Target, the protealysin inhibitor emfourin from Rhizobiaceae: MKISLSESPNMLGIRMGAELDLSTLDDNEAEKVRKLVEPVVSVQSKEPAAAPGADVRSVVIAVDHDGKHTERRFPEADVPPEVAPLLHYLRTQAKVMKPNK

Starting nanobody: ELQLVESGGGLVQAGGSLTVSCAASGFTSRYPVMGWSRQAPGKERELVAYIDKDGDIYYEDTVKGRFTISRDNAKNTLYLQMNSLKPEDTAMYYCARLEILYSQKVYWGQGTQVTVSG

Co-folded model of the target and the binder:
């Protein structure tokens, strides 16, 4: 199982992201992450709020498992509670996404 | 109170060197992206350099090889060493801190002026 996070550019003009391959984790950590993933694949992507002046920045979480690719997109201001634990975990792994790679 | 305080700006001759500092206080996250932006008169603020939580560094092309960003985590202080300064480096230099764990919020300092003459 491979998981990725991609975030919209922030006020510095940089994008944060993460890539995680569960096969590189010990069994305890891998099981923890699998439990964080389960709710995310069960929800649908959200569209941005229609409020004037709303920030349209988003987070995208993708899961590749057994040849199946699942992608979920959420407005940063409106991340579902069931998604937040995985998002927080991936952010501890996050790096700046390099524009030239 | 969350604060970023820049210091070390001043007037320097072209070809000279200057180091600016940014002291951070009140921040509790251990995983910031920290950087420097600059704004010249009549221009938009532009990213100059950053250093992430793992020590990976980026430089804007026009400063590569002349500027060095560094960080002292024990002092919560960010540095920008500027060598071979040119008149076009004249700007207000702003420290920035990106918090990444719970939201992507950028904090800015008040800026320190760097003026390169000649």
């Amino acid at each position: 199982m491979k998981i990725s996070l991609s975030e919209s550019p922030n006020m510095l003009g940089i994008r944060m992201g993460a890539e995680l391959d569960l096969s590189t984790l010990d069994d305890n950590e891998a099981e923890k992450v699998r439990k964080l993933v389960e709710p995310v694949v069960s929800v649908q992507s959200k569209e941005p709020a229609a409020a004037p002046g709303a920030d349209v920045r988003s987070v995208v979480i993708a899961v590749d498992h057994d040849g199946k690719h699942t992608e979920r997109r959420f407005p940063e201001a409106d991340v579902p509670p069931e998604v937040a634990p995985l998002l927080h975990y991936l952010r501890t792994q996050a790096k700046v996404m390099k524009p030239n790679k | 109170e969350l604060q970023l305080v820049e210091s070390g700006g001043g007037l320097v001759q072209a070809g000279g060197s200057l180091t600016v500092s940014c002291a951070a206080s009140g921040f509790t996250s251990r995983y910031p992206v920290m950087g420097w932006s600059r704004q010249a008169p009549g221009k938009e603020r532009e990213l100059v350099a950053y250093i992430d939580k793992d020590g990976d560094i980026y430089y804007e092309d026009t400063v590569k090889g002349r500027f060095t960003i560094s960080r002292d985590n024990a002092k919560n202080t960010l540095y920008l060493q500027m060598n071979s300064l040119k008149p076009e480096d004249t700007a207000m230099y702003y420290c920035a801190r990106l918090e990444i764990l719970y939201s992507q919020k950028v904090y800015w300092g008040q800026g320190t002026q760097v003026t390169v003459s000649g």

The site comprised the target's loop residues Asn10, Met11, Leu12 and Ile14, strand residues Glu7 and Met16, Glu76, and a helical patch at His88, Arg91 and Thr92 leading into Ala94, Lys95 and Val96. All structures and binding effects were computed from predicted complexes, and none was measured. Numbering ran sequentially along each chain, without an antibody scheme.

The nanobody's CDR3 supplied most of the packing, while its CDR2 residues Asp52, Asp54 and Asp56 formed salt bridges with target Lys95. Each mutant was compared with the baseline, the best design up to that point.

With Asp52→Trp + Ile100→Asp, predicted binding weakened sharply. Binder Asp52 had paired with target Lys95, and Ile100 had rested against target Met16. The mutant could not be placed reliably, but it had given up a complementary charge and put a carboxylate where a hydrophobic contact had been. Either could have been costly.

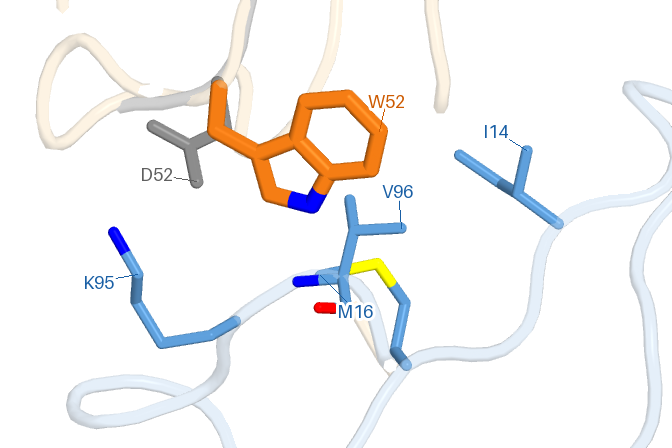
Asp52→Trp laid onto the earlier pose, with the old side chain gray, the new one orange, and target Ile14, Met16, Lys95 and Val96 blue. These views use one predicted model apiece and draw its polar contacts as dashes; only those that persist from model to model count as bonds in the text.

With Tyr50→Leu + Gln104→Asp in place, the nanobody was expected to bind far worse. Its Tyr50 had covered target Ile14 and Val96, and its Gln104 had hydrogen-bonded to target Glu7 and Asn10. No trustworthy pose emerged. Aspartate was probably a poor partner for Glu7, being shorter, like-charged and without a side-chain hydrogen-bond donor, though losing the aromatic ring may also have mattered.

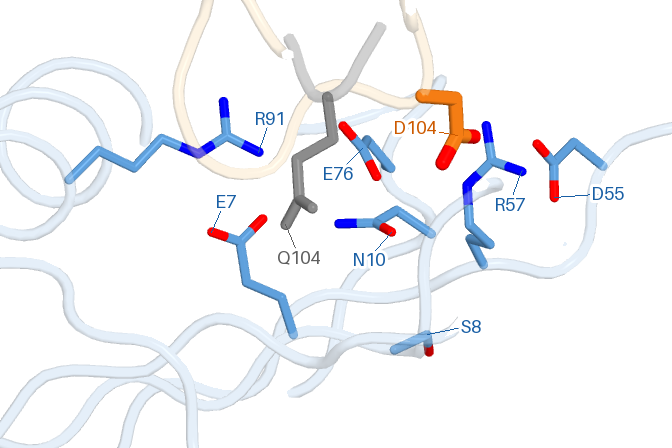
Gln104→Asp laid onto the earlier pose, near target Glu7, Asn10 and Glu76.

Built into the baseline, Leu98→Asp + Tyr102→Phe greatly loosened modelled binding. Binder Leu98 had lain against target Asn10 and Met16, and Tyr102 against target His88. The new contacts were uncertain. Phenylalanine kept the ring, so a charge beside Met16 seemed the likelier problem, although the swaps were not separated.

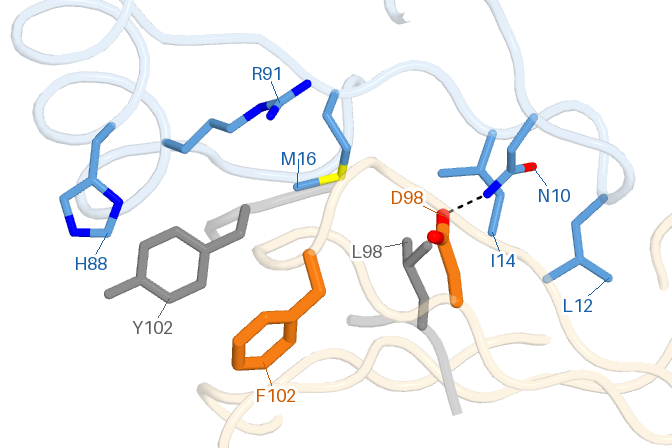
Leu98→Asp + Tyr102→Phe, with target Asn10, Met16, His88 and Arg91.

With Leu101→Asn + Tyr102→Asp, computed binding weakened. These CDR3 neighbors had faced the target helix, the leucine meeting His88, Arg91 and Thr92 and the tyrosine meeting His88. Two small polar residues presumably covered that surface less well, but there was no dependable pose to check.

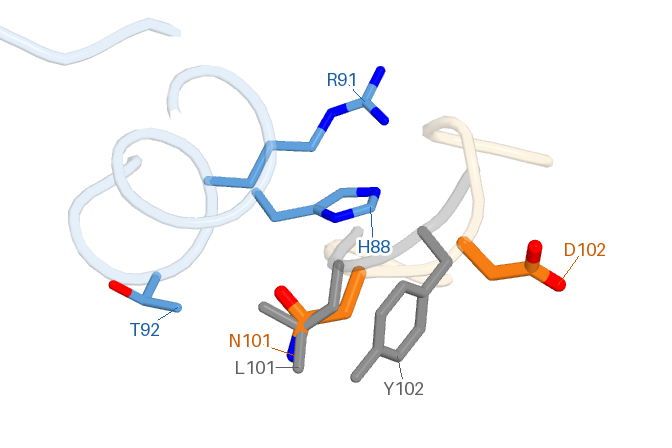
Leu101→Asn + Tyr102→Asp, beside target His88, Arg91 and Thr92.

Carrying Leu98→Thr + Val106→Leu, the nanobody was predicted to bind much worse. Its Leu98 had contacted target Asn10 and Met16, and its Val106 target Met11 and Leu12. Shortening one side chain while lengthening the other may have spoiled the fit along this stretch. The mutant's position remained unresolved.

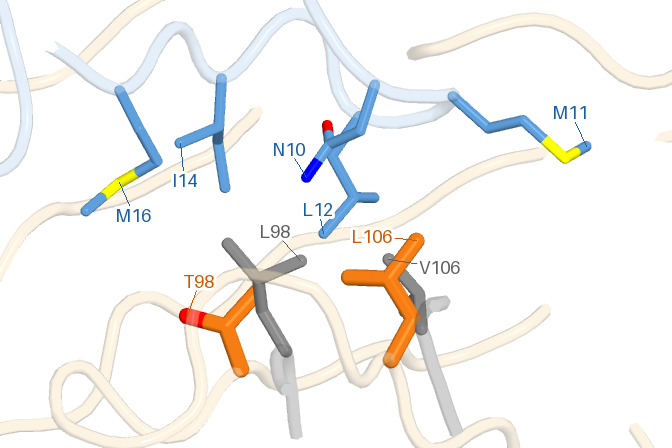
Leu98→Thr + Val106→Leu, with target Asn10, Met11, Leu12 and Met16.

Introducing Lys53→Arg + Gln104→Asn loosened predicted binding. Binder Lys53 had only grazed the target, whereas the arginine hydrogen-bonded to the backbone of target Thr92 and Ala94 and lay against Lys95. The asparagine, one methylene shorter than glutamine, lost the hydrogen bonds to target Glu7 and Asn10. Binder Asp52 and Asp56 also lost their salt bridges, and binder Leu98 its contact with target Asn10. These losses apparently outweighed the gains.

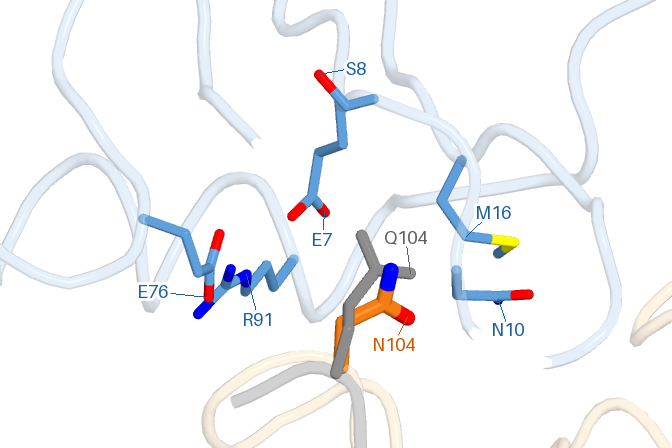
Gln104→Asn, among target Glu7, Asn10, Met16 and Glu76.

With Asp54→Arg + Ile100→Pro, modelled binding fell steeply. The first swap turned a partner of target Lys95 into a like charge. The second replaced a residue that had touched target Met16 and made a backbone hydrogen bond to target Arg91. Repulsion and a proline-constrained loop were both plausible causes, with no reliable structure to distinguish them.

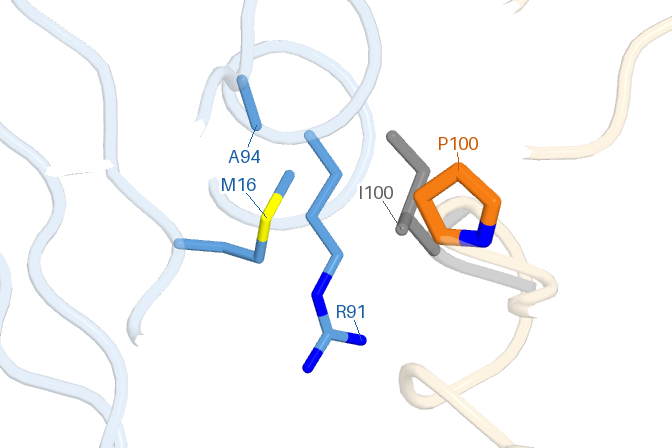
Ile100→Pro, near target Met16, Arg91 and Ala94.

With Val33→Thr + Ser103→Gly in place, binding was expected to be far poorer. Val33 in CDR1 had packed against target Met16, while binder Ser103 had only brushed target Glu76 and Arg91. The complex was not confidently modelled. Threonine may have put a hydroxyl into a nonpolar contact, though the glycine's share was unknown.

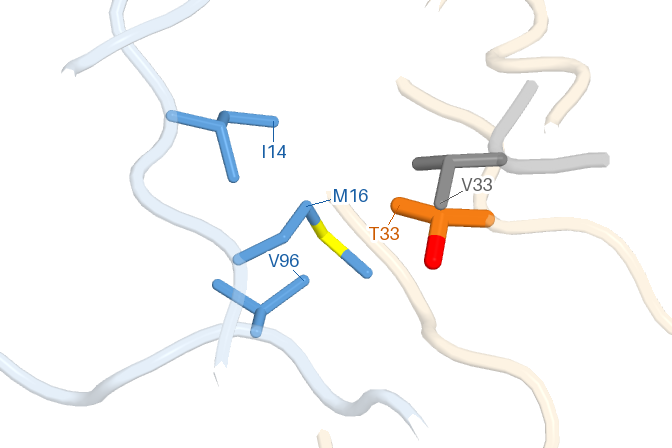
Val33→Thr, with target Ile14, Met16 and Val96.

Added to the baseline, Ser29→Phe + Lys53→His reduced predicted affinity. Ser29 in CDR1 had no persistent contact, and binder Lys53 had merely skimmed target residues Thr92 to Lys95. The mutant's pose was uncertain, and the contacts did not explain the decline.

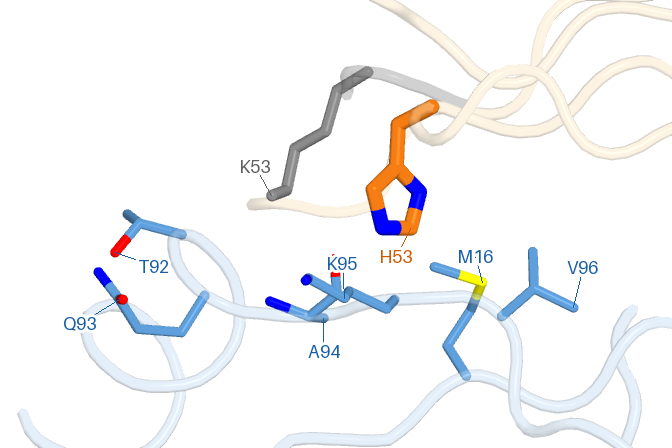
Lys53→His, alongside target Thr92, Gln93, Ala94 and Lys95.

With Asp54→Leu + Leu101→His, computed binding weakened greatly. One swap removed a carboxylate from target Lys95, and the other put a polar ring where leucine had met target His88, Arg91 and Thr92. No convincing pose was found, perhaps because two separate patches were disturbed together.

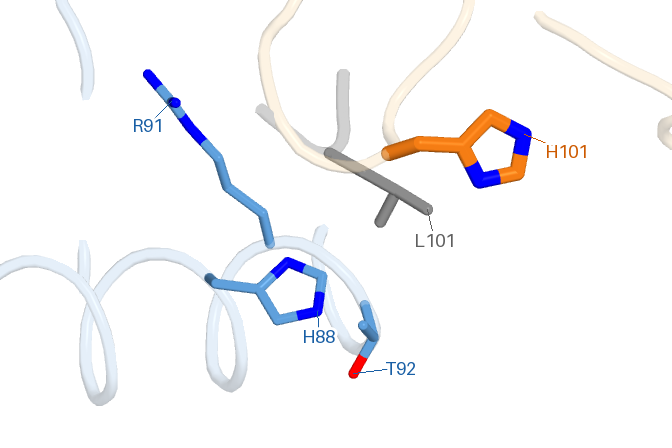
Leu101→His, with target His88, Arg91 and Thr92.

The Lys53→Tyr + Gln104→Ile mutant was predicted to bind far worse. Binder Lys53 had made little contact, but Gln104 had hydrogen-bonded to target Glu7 and Asn10, which an isoleucine side chain could not do. That was a reasonable suspect, although the new arrangement could not be established.

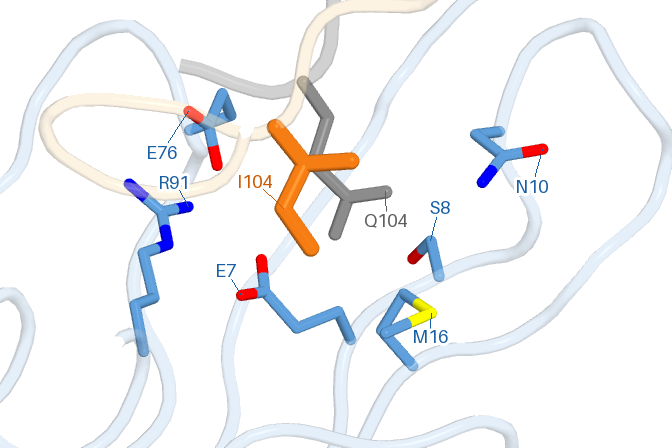
Gln104→Ile, near target Glu7, Asn10, Met16 and Glu76.

Engineered into the baseline, Lys53→His + Tyr102→Asn loosened modelled binding. Besides changing a lightly engaged lysine, the pair removed the ring that had leaned on target His88. Less cover on the helix may have contributed, but the pose was too uncertain to tell.

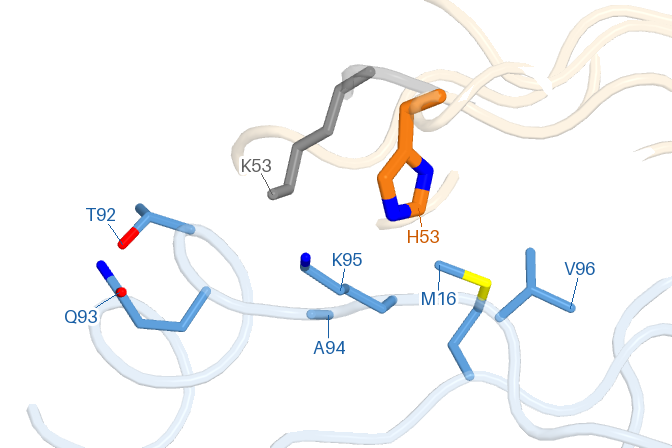
Lys53→His, near target Thr92, Ala94, Lys95 and Val96.

With Met34→Gln + Tyr58→Trp, predicted binding improved. Neither position, in CDR1 and CDR2 respectively, touched the target steadily before or after, and binder Tyr50 even lost its contact with target Ile14. The contacts did not account for the gain, which may have come indirectly through loop positioning. Both swaps were carried into the new baseline.

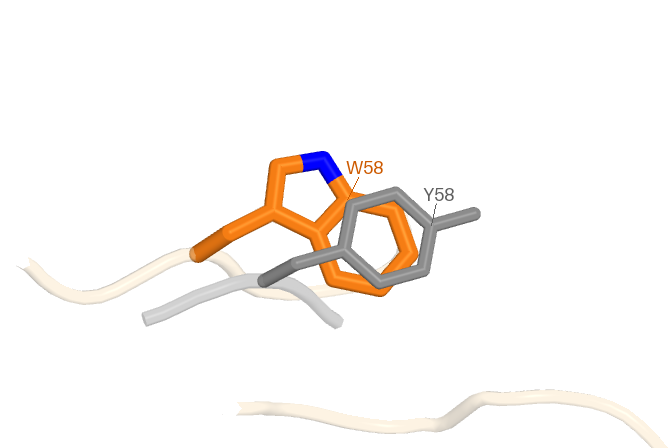
Tyr58→Trp, with no target residue close enough to be drawn.

With Val33→Arg + Tyr50→Met in place, the nanobody was expected to bind much worse than that baseline. Its Val33 had met target Met16 and its Tyr50 target Val96. No clear pose emerged. A long charged side chain and a flexible substitute for a ring probably suited this nonpolar surface poorly.

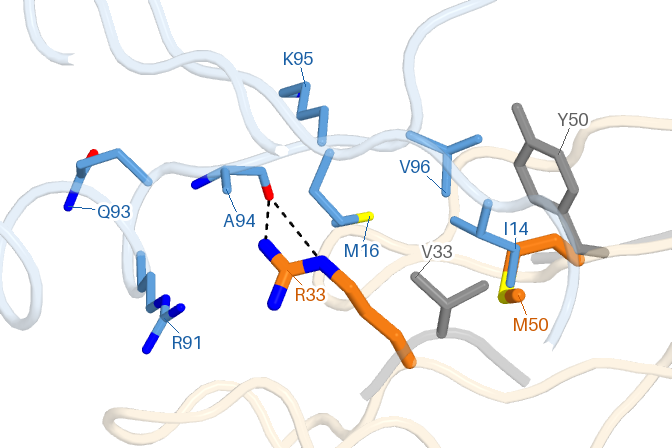
Val33→Arg + Tyr50→Met, with target Ile14, Met16, Lys95 and Val96.

Introducing Leu101→Gly + Val106→Ile loosened computed binding. Binder Leu101 touched the target helix only lightly in this baseline, and glycine left no side chain there. Ile106 kept target Met11 and Leu12 and added Asn10. Binder Leu47 and Tyr50 gained packing on target Ile14, and binder Ala96 on target Leu12. However, binder Leu98 lost target Asn10, and Ile100 lost its backbone hydrogen bond to target Arg91. More hydrophobic contact was evidently not enough, possibly because glycine loosened CDR3.

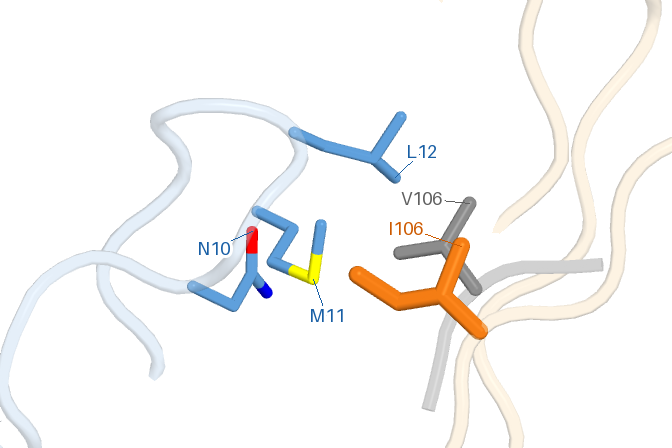
Val106→Ile, beside target Asn10, Met11 and Leu12.

With Pro32→Ala + Ser103→Gly, predicted binding improved greatly. Binder position 32 had no steady contact either way, and Gly103, like the serine, only skirted target Glu76 and Arg91, now Arg57 too. The larger changes lay elsewhere. Binder Lys53 gained a hydrogen bond to the backbone of target Ala94, and binder Leu101 settled against target His88 and Arg91. Meanwhile, binder Ile100 lost its backbone bond to Arg91 and Tyr102 its packing on His88. Both swaps allowed more backbone freedom, which may have let the loops reseat. Ser103→Gly had also appeared in a much weaker mutant, so it was no guarantee of a gain. The pair joined the baseline.

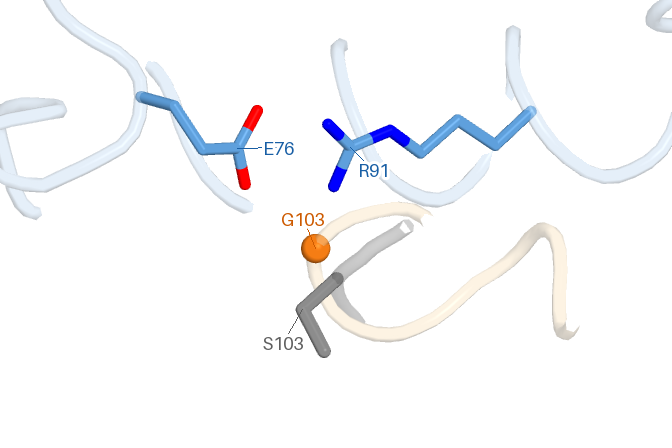
Ser103→Gly, near target Glu76 and Arg91.

Carrying Gln34→Met + Gly103→Thr, the nanobody was predicted to bind about as well as before. The restored methionine made no steady contact, and the threonine only brushed target Glu76 and Arg91. Binder Tyr102 regained target His88 and a backbone bond to Arg91, and binder Leu98 reached target Ile14, while Ile100 lost its packing on target Arg91. Unless the swaps offset each other, neither Gln34 nor Gly103 was essential. The baseline stayed unchanged.

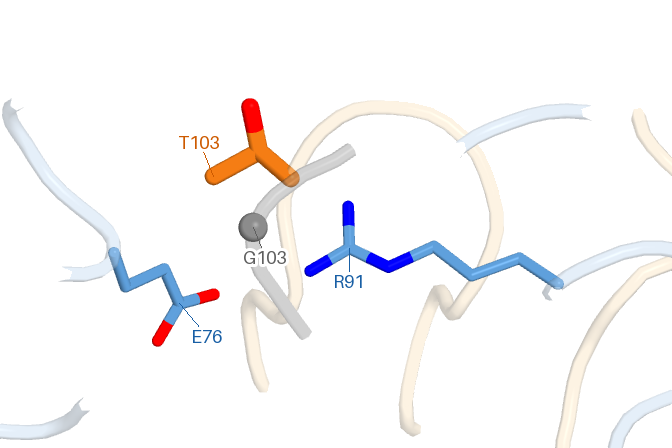
Gly103→Thr, near target Glu76 and Arg91.

Built into the baseline, Leu101→Asn + Gly103→Lys sharply loosened modelled binding. Binder Leu101 had packed against target His88, Arg91 and Thr92, with a backbone bond to Arg91, and asparagine kept only His88. The new lysine lay against target Glu76 without forming a salt bridge. Lost helix packing would fit the decline of every mutant that replaced Leu101, though a positive charge near target Arg91 may also have hurt.

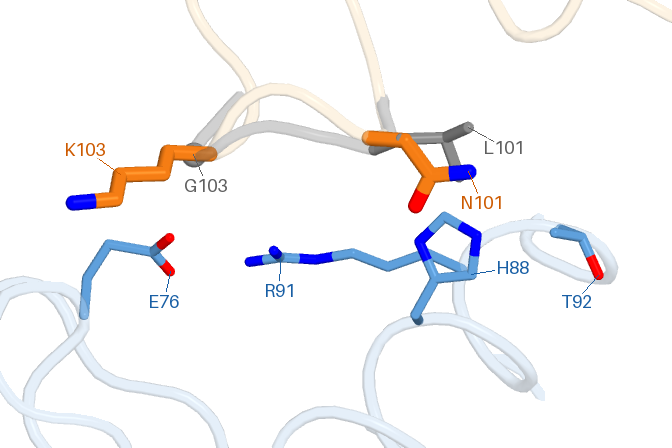
Leu101→Asn + Gly103→Lys, with target Glu76, His88, Arg91 and Thr92.

With Leu98→Ile + Ile100→Leu, predicted binding weakened. Binder position 98 kept target Leu12 but traded Asn10 and Met16 for Ile14, while position 100 kept target Met16 and lost Arg91. Binder Leu47 and Tyr50 again picked up target Ile14, and binder Ala96 target Leu12, without rescuing the mutant. Since the swaps exchanged isomers, side-chain shape seemed to matter beyond hydrophobicity.

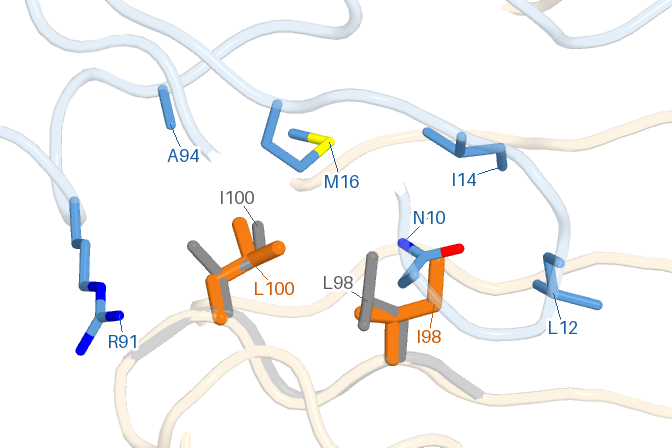
Leu98→Ile + Ile100→Leu, with target Asn10, Leu12, Ile14, Met16 and Arg91.

The best design overall carried Pro32→Ala + Met34→Gln + Tyr58→Trp + Ser103→Gly: ELQLVESGGGLVQAGGSLTVSCAASGFTSRYAVQGWSRQAPGKERELVAYIDKDGDIWYEDTVKGRFTISRDNAKNTLYLQMNSLKPEDTAMYYCARLEILYGQKVYWGQGTQVTVSG

It was predicted to bind far better than the start, with moderate confidence in the modelled interface. None of its four swaps made a firm target contact.

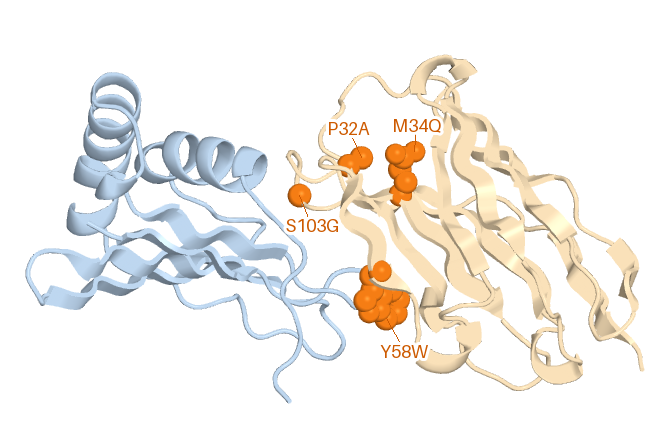
The final complex, with the target pale blue, the binder pale orange and the side chains that differ from the start as orange spheres.

Because swaps came in pairs, preferences at single positions remained inferences. The predictions favored a binder with aspartates at 52, 54 and 56 around target Lys95, and a glutamine at 104 long enough to hydrogen-bond to target Glu7 and Asn10. They favored well-fitted nonpolar side chains elsewhere: binder Val33, Leu98 and Ile100 around target Met16, binder Leu101 on the target helix, binder Val106 and Trp108 over target Leu12, and the ring of binder Tyr50 on target Val96. They disfavored mutants that put charged or polar groups into those packing positions, removed an acid beside Lys95, or replaced Gln104. The predicted gains came from keeping these contact residues and varying the loop positions around them.